# Changing a nanobody against the Avd protein

The target is the diversity-generating retroelement protein Avd from a Candidatus Brocadiia bacterium, possibly a single domain of it.

Target sequence: MSEDLPVLNAWSDFLDWFFDTLDRFPKKVRFTLTTRLLNLSLDVLEDLIDAKYTSKQEKVLLLNAANRKIEKLRVLSRLCLKKQIFQPRDYERMAKELQFAGAQVGGWLKEAKQKI

Starting nanobody (VHH): QVQLQESGGGLVQAGGSLRLSCAASGGTISKYNMGWFRQAPGKEREFVAASGGSSGFTYYADSVRGRFTISRDNAKNTVYLEMNSLKPEDTAVYYCAAAPPGFLLSLLSGDADFWGQGTQVTVSS

Backbone model:
Amino acid sequence: MSEDLPVLNAWSDFLDWFFDTLDRFPKKVRFTLTTRLLNLSLDVLEDLIDAKYTSKQEKVLLLNAANRKIEKLRVLSRLCLKKQIFQPRDYERMAKELQFAGAQVGGWLKEAKQKI
Amino acid sequence: QVQLQESGGGLVQAGGSLRLSCAASGGTISKYNMGWFRQAPGKEREFVAASGGSSGFTYYADSVRGRFTISRDNAKNTVYLEMNSLKPEDTAVYYCAAAPPGFLLSLLSGDADFWGQGTQVTVSS
């Protein structure tokens, strides 16, 4: 109960920063990379909201989906760094926040699976 | 950059109350994620409480929930920790910590950008 509230609030906090960061991406990637990152990040938010209100079996499915999308964000963000679209400082901070988010989701997955 | 200064620590009897203050300088903390951590001798630093700058939500360790309250006074650029029903196990050095907007999980995980030097709280039995 209390665990899902911190990660949900934290993801919303992260999105505030992330949207500002994505708004500064080059226009040439606006309809490809920027849109993909934005949609993934919003899909994670939606998965976390849905997980708050679902049964343990459905919660496991949603948390697995969120975890996979967080990993996609990690991989795509590294690509953004390699293409010099991301400043190294921003990438470094984002990578840490994503790691902590994945750990929170992973802990919830373990807890949810123990009762199935 | 942001500098944090804790105050208000001291000696108090079990069951008593104390209010810690964390005054910030060198930057405005109204939108920062702010938190309190503590470290008892020979133990790892542990999370106590946090206040999300943008969200306004507060977070507490299970060991202090219902007894401690985190709050802000943005006009004074200060964060508080009101500690009630104190126990000997609350004895520790208390640290104020800050993470910028967007990085609440970094704060909650103890990977904050700015830290105070700490203030000692001692609860006698």

Residues are numbered sequentially along each chain, not by an antibody scheme. All structures and binding outcomes here are computed rather than measured.

The site is mostly helical. One stretch of the target supplies Pro6, Asn9, Ala10, Asp13 and Trp17, and another supplies Arg93, Lys96, Glu97, Phe100, Ala101 and Gln104. The binder's CDR3 loop spans both, while CDR1 reaches target Asp13 and CDR2 meets target Pro6 and Asn9. Each step changes the best design so far, initially the starting nanobody.

## 1. p.Gly102His

Binder Gly102, in CDR3, hydrogen-bonds through its backbone to target Asp13. Were it to become histidine, the predicted result would be a loss of binding, so glycine stays.

His102 adds hydrogen bonds to target Asp13 and touches Asp16 and Trp17. However, binder residues 33, 103 and 104 lose their own bonds to that aspartate. The added side chain seems to disrupt more than it contributes.

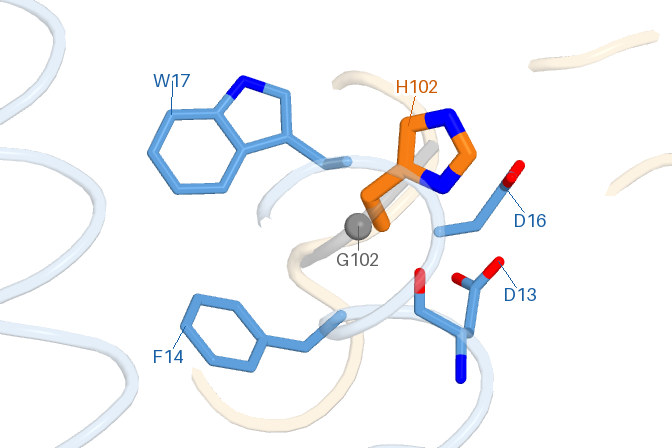
The p.Gly102His change beside target Asp13, Asp16 and Trp17, with the old side chain gray, the new one orange and target residues blue. The close-ups each come from a single predicted structure, whose polar contacts are dashed; the text follows the consensus of the predictions, so the two can differ.

## 2. p.Phe103Tyr

Binder Phe103, in CDR3, rests against target Trp17, Arg93 and Glu97, and its backbone bonds to Asp13. In our computational screen, tyrosine here is predicted to weaken binding greatly, and it is set aside.

The model cannot place this variant reliably. Tyrosine adds only a hydroxyl, so the site may lack room or a partner for that group.

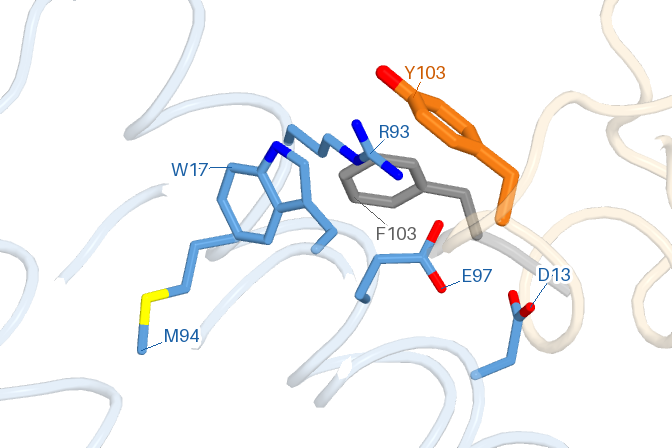
The p.Phe103Tyr change near target Trp17, Arg93 and Glu97.

## 3. p.Ser54Asn + p.Phe103Ile

Binder Ser54, in CDR2, grazes target Asp13 and Asp16, while binder Phe103 lies against target Trp17, Arg93 and Glu97. For predicted binding, the pair is very harmful and is dropped.

No dependable complex emerges. Branched isoleucine may be a poor substitute for a flat ring, but this step cannot separate the two changes.

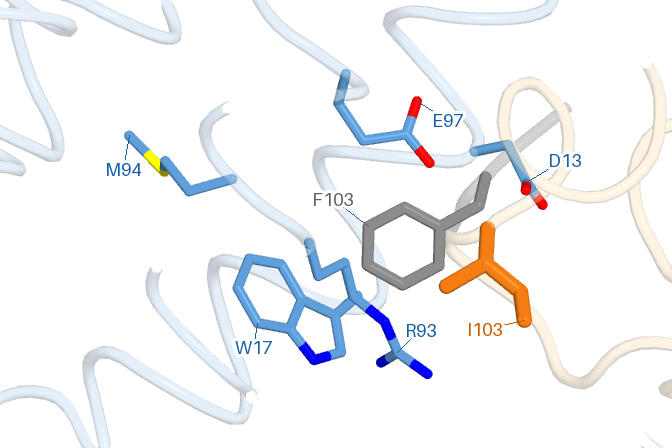
The p.Phe103Ile change near target Trp17, Arg93 and Glu97.

## 4. p.Phe57Ile + p.Leu104Tyr

Binder Phe57, in CDR2, touches target Asn9. Binder Leu104, in CDR3, contacts target Ala10 and Asp13, with backbone bonds to Asp13 and Glu97. With both replaced, the binder is expected to bind far less readily, and neither change is kept.

Its position on the target is uncertain. Tyrosine could crowd the leucine's space, though losing the ring at 57 may also matter.

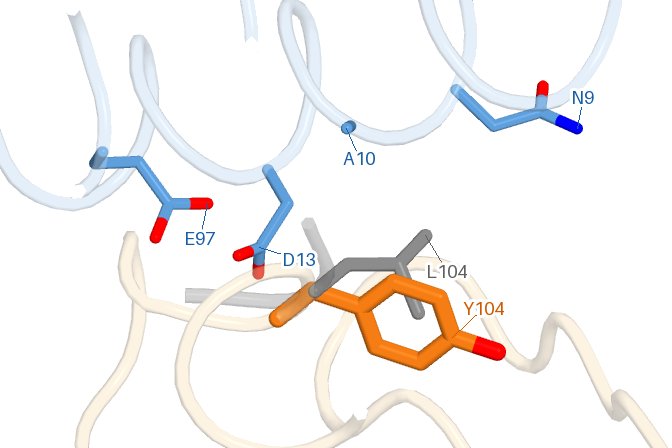
The p.Leu104Tyr change near target Asn9, Ala10, Asp13 and Glu97.

## 5. p.Leu104Gln + p.Asp113Glu

Binder Leu104 sits against target Ala10 and Asp13, and binder Asp113, in CDR3, forms a salt bridge with target Arg93. The modelled variant should bind far less avidly than the best design so far, which stands.

No trustworthy arrangement is found. Glutamine makes a nonpolar contact polar, and glutamate keeps the charge but lengthens its reach. Either could be responsible.

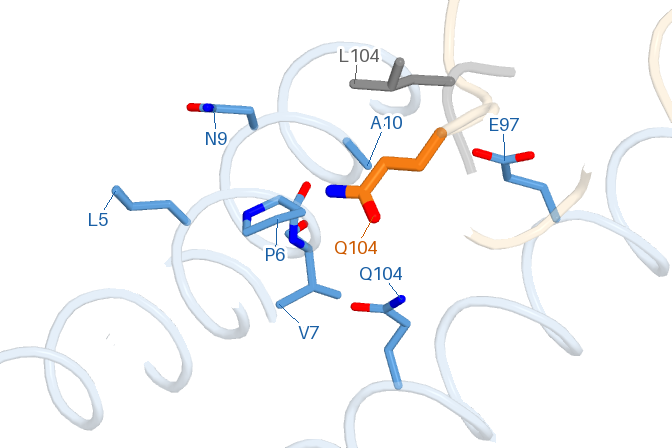
The p.Leu104Gln change, laid onto the earlier design's pose, near target Asn9, Ala10 and Glu97.

## 6. p.Asn33His + p.Pro101Val

Binder Asn33, in CDR1, hydrogen-bonds to target Asp13, and binder Pro101, in CDR3, brushes target Asp13 and Trp17. Were the binder to take on both changes, the predicted result would be improved binding. Both are carried forward.

His33 keeps the hydrogen bond and also leans against target Asp13, which Val101 only skims. The histidine's extra contact may help, or removing proline may relax the loop. Neither change can claim the credit alone.

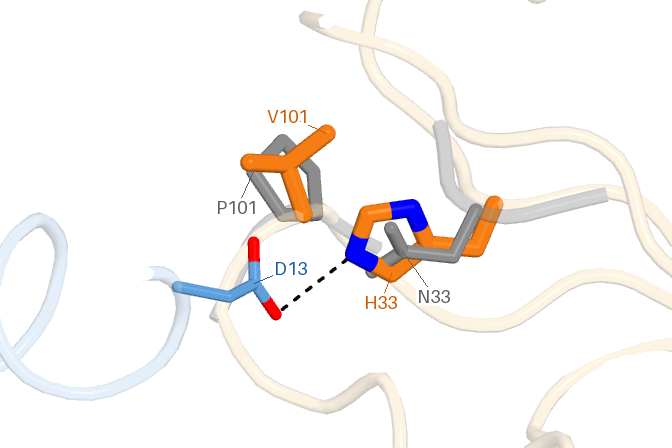
The p.Asn33His + p.Pro101Val changes beside target Asp13.

## 7. p.Pro100Asp + p.Phe103Gln

Binder Pro100, in CDR3, touches target Arg93, as does binder Phe103, which also meets target Trp17 and Glu97. Our screen predicts that this pair weakens binding severely, so it is discarded.

The variant has no reliable placement. Aspartate might in principle pair with the arginine, but the loop loses both a rigid proline and an aromatic ring, and their effects cannot be separated.

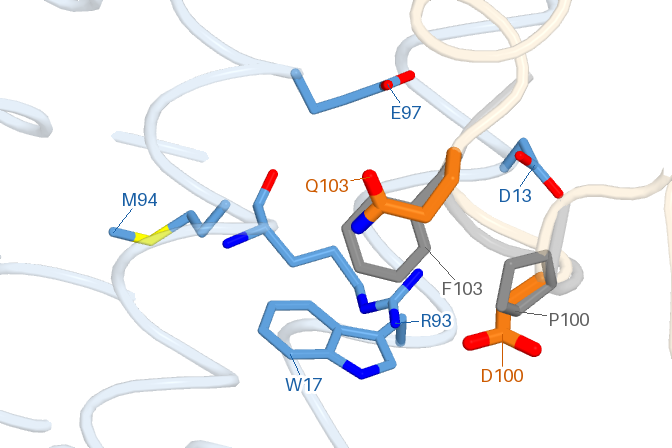
The p.Pro100Asp + p.Phe103Gln changes, laid onto the earlier design's pose, near target Trp17, Arg93 and Glu97.

## 8. p.Phe103Ile

Isoleucine now comes alone, replacing the binder ring that contacts target Trp17, Arg93 and Glu97. For computed binding, it is very harmful, and Phe103 remains.

The model again fails to settle on a complex. This change could therefore account for step 3 by itself, and it suggests that hydrophobicity is not enough here without the right shape.

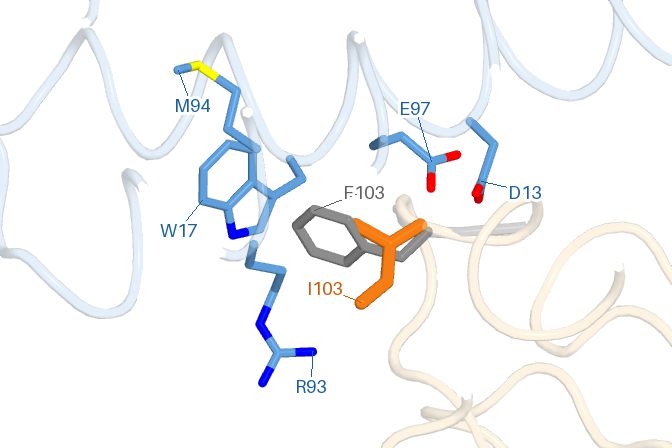
The p.Phe103Ile change, laid onto the earlier design's pose, near target Trp17, Arg93 and Glu97.

## 9. p.Leu105Phe

Binder Leu105, in CDR3, sits among target Ala10, Glu97, Phe100, Ala101 and Gln104, with a backbone bond to Glu97. Given phenylalanine, the binder is predicted to bind more readily, and this becomes the best design so far.

Phe105 keeps those contacts and also reaches target Val7 and Trp11, although binder Pro100 loses touch with target Arg93. The larger ring probably fills a mostly nonpolar pocket more completely.

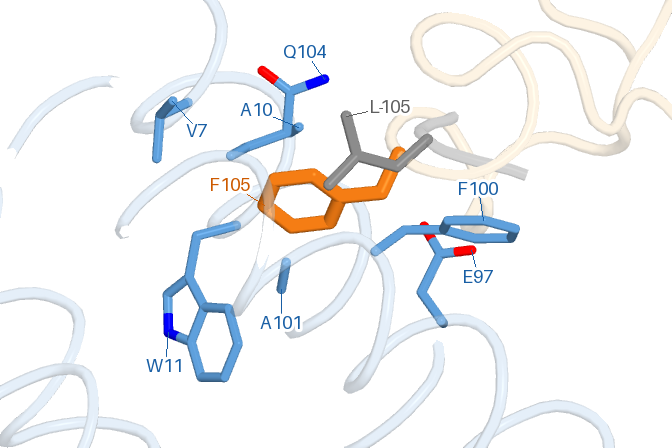
The p.Leu105Phe change among target Val7, Ala10, Trp11, Phe100 and Ala101.

## 10. p.Phe103Asp

Binder Phe103 still lies against target Trp17, Arg93 and Glu97. With aspartate there, the binder is expected to bind far less avidly than the best design so far, so the ring stays.

No convincing complex results. Although target Arg93 offers a positive charge, aspartate gives up the ring's broad surface and may be repelled by target Asp13 and Glu97.

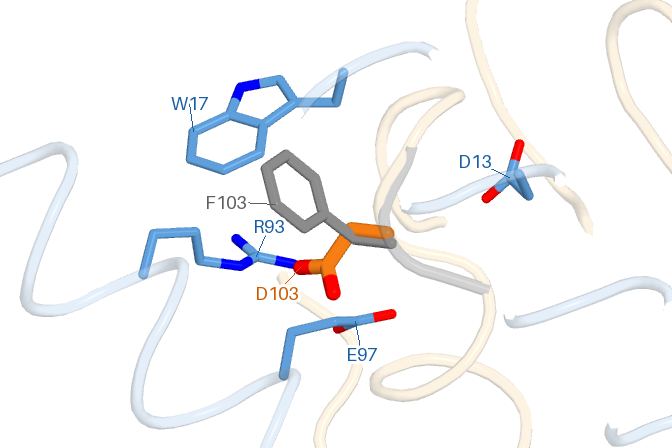
The p.Phe103Asp change, laid onto the earlier design's pose, near target Asp13, Trp17, Arg93 and Glu97.

## 11. p.Leu104Asp

Binder Leu104 now contacts target Asn9, Ala10 and Asp13, and its backbone bonds to Asp13 and Glu97. Were it to become aspartate, the predicted result would be a large loss of binding. Leucine is retained.

The model cannot position this variant with confidence. A likely cost is trading a nonpolar contact for a negative charge near two acidic target residues.

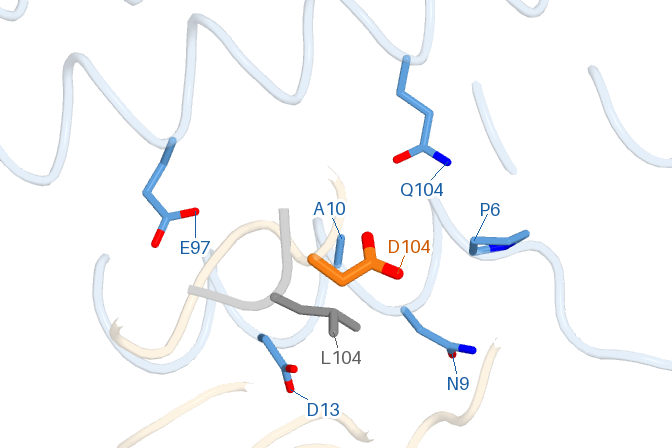
The p.Leu104Asp change near target Asn9, Ala10, Asp13 and Glu97.

## 12. p.Phe57Asn + p.Phe103Leu

Binder Phe57 at this point only grazes target Asn9, while binder Phe103 keeps its usual contacts with target Trp17, Arg93 and Glu97. In our screen, the pair is predicted to weaken binding sharply and is not adopted.

Asn57 still grazes target Asn9. Leu103 touches the same neighbors as the ring but loses the backbone bond to target Asp13. That fits a need for phenylalanine at 103, though the change at 57 may contribute.

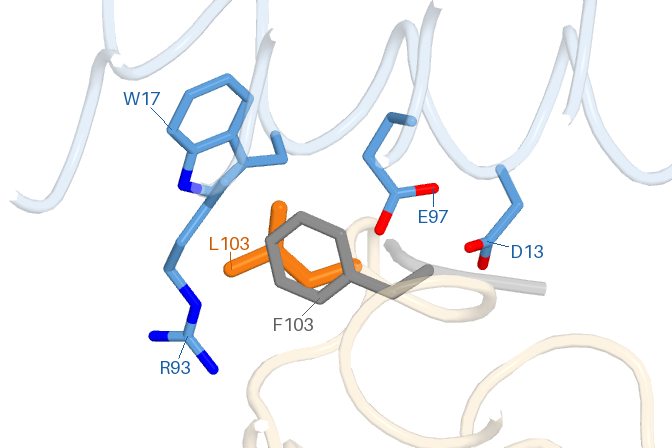
The p.Phe103Leu change near target Asp13, Trp17, Arg93 and Glu97.

## 13. p.Leu108Phe

Binder Leu108, in CDR3, makes only faint contact with target Pro6, Ala10 and Gln104. For predicted binding, phenylalanine is beneficial, and it joins the best design so far.

Phe108 settles against those same residues, and binder Phe57 regains fuller contact with target Asn9. The ring seems to close a gap that leucine leaves open.

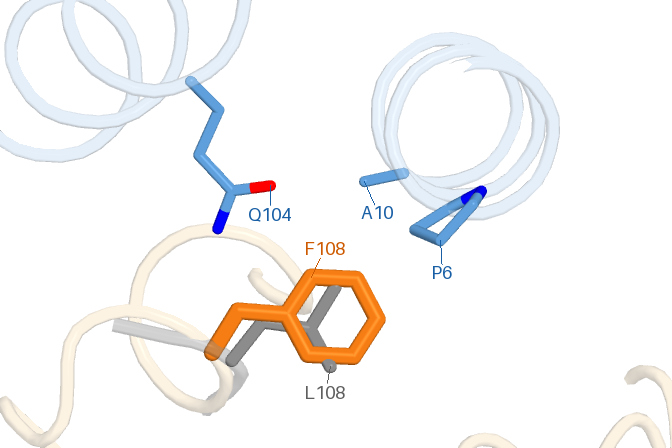
The p.Leu108Phe change beside target Pro6, Ala10 and Gln104.

## 14. p.Phe57Tyr

Binder Phe57 rests on target Asn9. Given tyrosine, the binder is predicted to bind about as before, so the change is not carried forward.

Tyr57 keeps that contact and adds target Leu5, while binder Arg65 meets target Met1. These additions bring no clear gain, perhaps because they lie at the rim of the site.

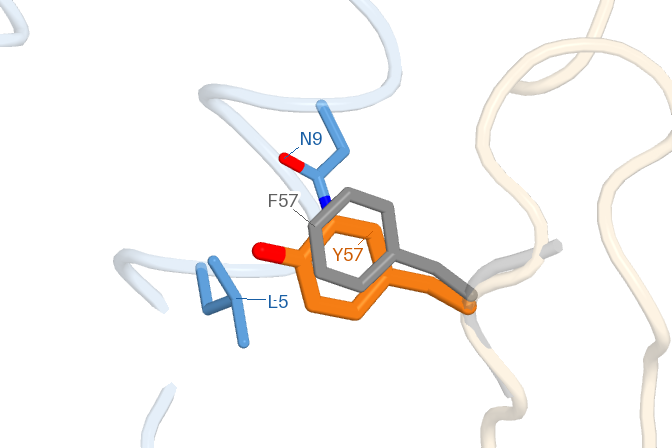
The p.Phe57Tyr change beside target Leu5 and Asn9.

## 15. p.Phe105Tyr

Binder Phe105 occupies the pocket that includes target Val7, Ala10, Trp11, Phe100 and Ala101. The modelled tyrosine variant should bind far less avidly than the best design so far, and it is rejected.

The binder shifts, leaving Tyr105 against target Arg93, Lys96, Glu97 and Phe100, without its backbone bond. Binder Phe103 loses target Trp17 and Glu97, and new contacts with target Glu3 do not compensate. The nonpolar pocket probably cannot accommodate a hydroxyl.

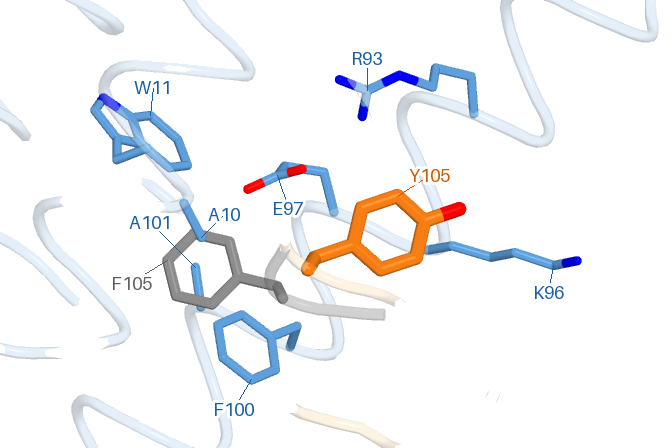
The p.Phe105Tyr change with target Ala10, Trp11, Arg93, Lys96, Glu97 and Phe100.

## 16. p.Phe105Leu

This change restores the starting residue where binder Phe105 reaches target Val7 and Trp11. Were the binder to take it on, the predicted result would be a large loss of binding, so Phe105 stays.

Leu105 reaches neither residue. Binder Phe108 also loses target Pro6 and Gln104, and binder Phe57 loses target Asn9, despite new contacts at target Met1. The ring at 105 may thus help seat its neighbors as well as fill its pocket.

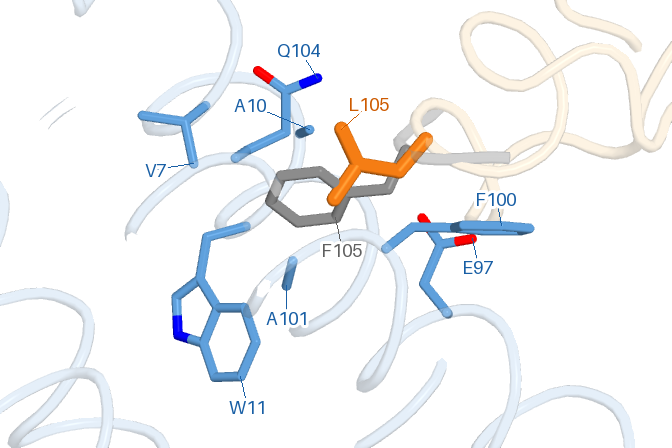
The p.Phe105Leu change among target Val7, Ala10, Trp11, Phe100 and Ala101.

## 17. p.Gly102Phe + p.Asp113Glu

Binder Gly102 bonds through its backbone to target Asp13, and binder Asp113 pairs with target Arg93. Our screen predicts much weaker binding for this combination, which is left behind.

The complex cannot be modelled reliably. Crowding at 102 would agree with step 1, but Glu113 is never tested alone and may share the blame.

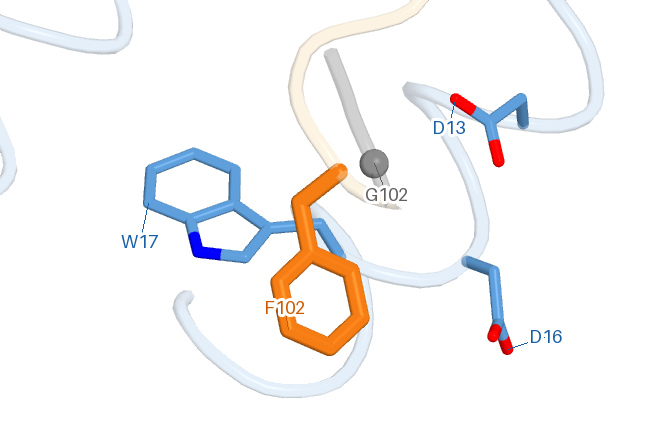
The p.Gly102Phe change, laid onto the earlier design's pose, near target Asp13, Asp16 and Trp17.

## 18. p.Ser106Phe + p.Asp111Asn

In CDR3, binder Ser106 hydrogen-bonds to target Glu97 through both side chain and backbone, and binder Asp111 forms a salt bridge with target Lys96. Both touch target Phe100. For computed binding, the pair is very harmful and is not kept.

Phe106 contacts target Arg93, Lys96, Glu97 and Phe100 but makes no hydrogen bonds, and neutral Asn111 loses the salt bridge. Binder Leu104 also loses its bond to target Glu97. Added surface apparently cannot replace these polar links, though each change's share is unknown.

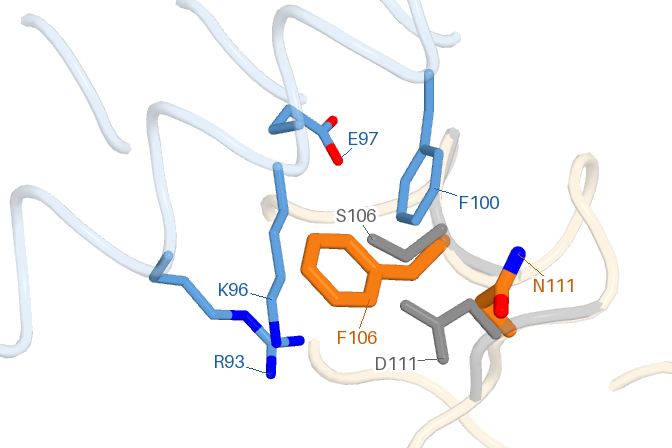
The p.Ser106Phe + p.Asp111Asn changes near target Arg93, Lys96, Glu97 and Phe100.

## The final design

The best design overall comes from step 13 and carries p.Asn33His + p.Pro101Val + p.Leu105Phe + p.Leu108Phe. Its interface is modelled with confidence, and it is predicted to bind far better than the starting nanobody.

Final sequence: QVQLQESGGGLVQAGGSLRLSCAASGGTISKYHMGWFRQAPGKEREFVAASGGSSGFTYYADSVRGRFTISRDNAKNTVYLEMNSLKPEDTAVYYCAAAPVGFLFSLFSGDADFWGQGTQVTVSS

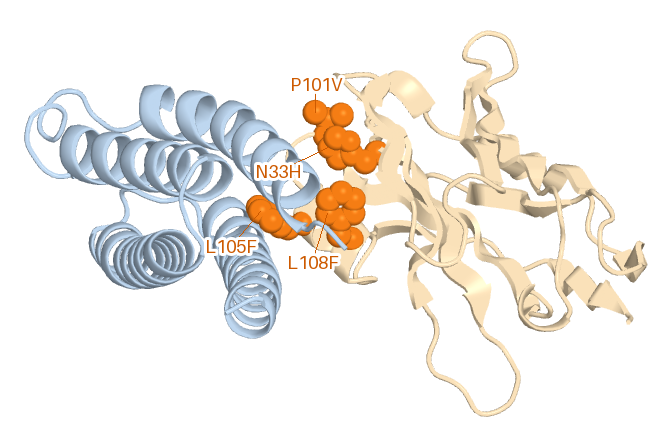
The whole final complex, with the target pale blue, the binder pale orange and side chains that differ from the start as orange spheres.

## What this target wants

The predictions favor a CDR3 with closely fitting nonpolar side chains. They prefer phenylalanine at binder 103 against target Trp17, at 105 reaching target Val7 and Trp11, and at 108 over target Pro6 and Ala10. Leucine is the best residue tried at 104.

They also favor preserving the polar links around that core. Target Asp13 bonds to the binder backbone at 102 to 104 and to His33, which is supported only together with Val101. Target Glu97 bonds to the backbone at 104 to 106 and to the Ser106 side chain. Binder Asp111 and Asp113 pair with target Lys96 and Arg93, though neither is tested alone. In CDR2, Tyr59 bonds to target Asn9, and either phenylalanine or tyrosine serves at 57.

The predictions argue against bulk in place of Gly102, a hydroxyl on the ring at 103 or 105, smaller side chains at those two positions, and negative charge at 103 or 104. Extra contacts are favored where they fill space while leaving the bonds to target Asp13 and Glu97 intact.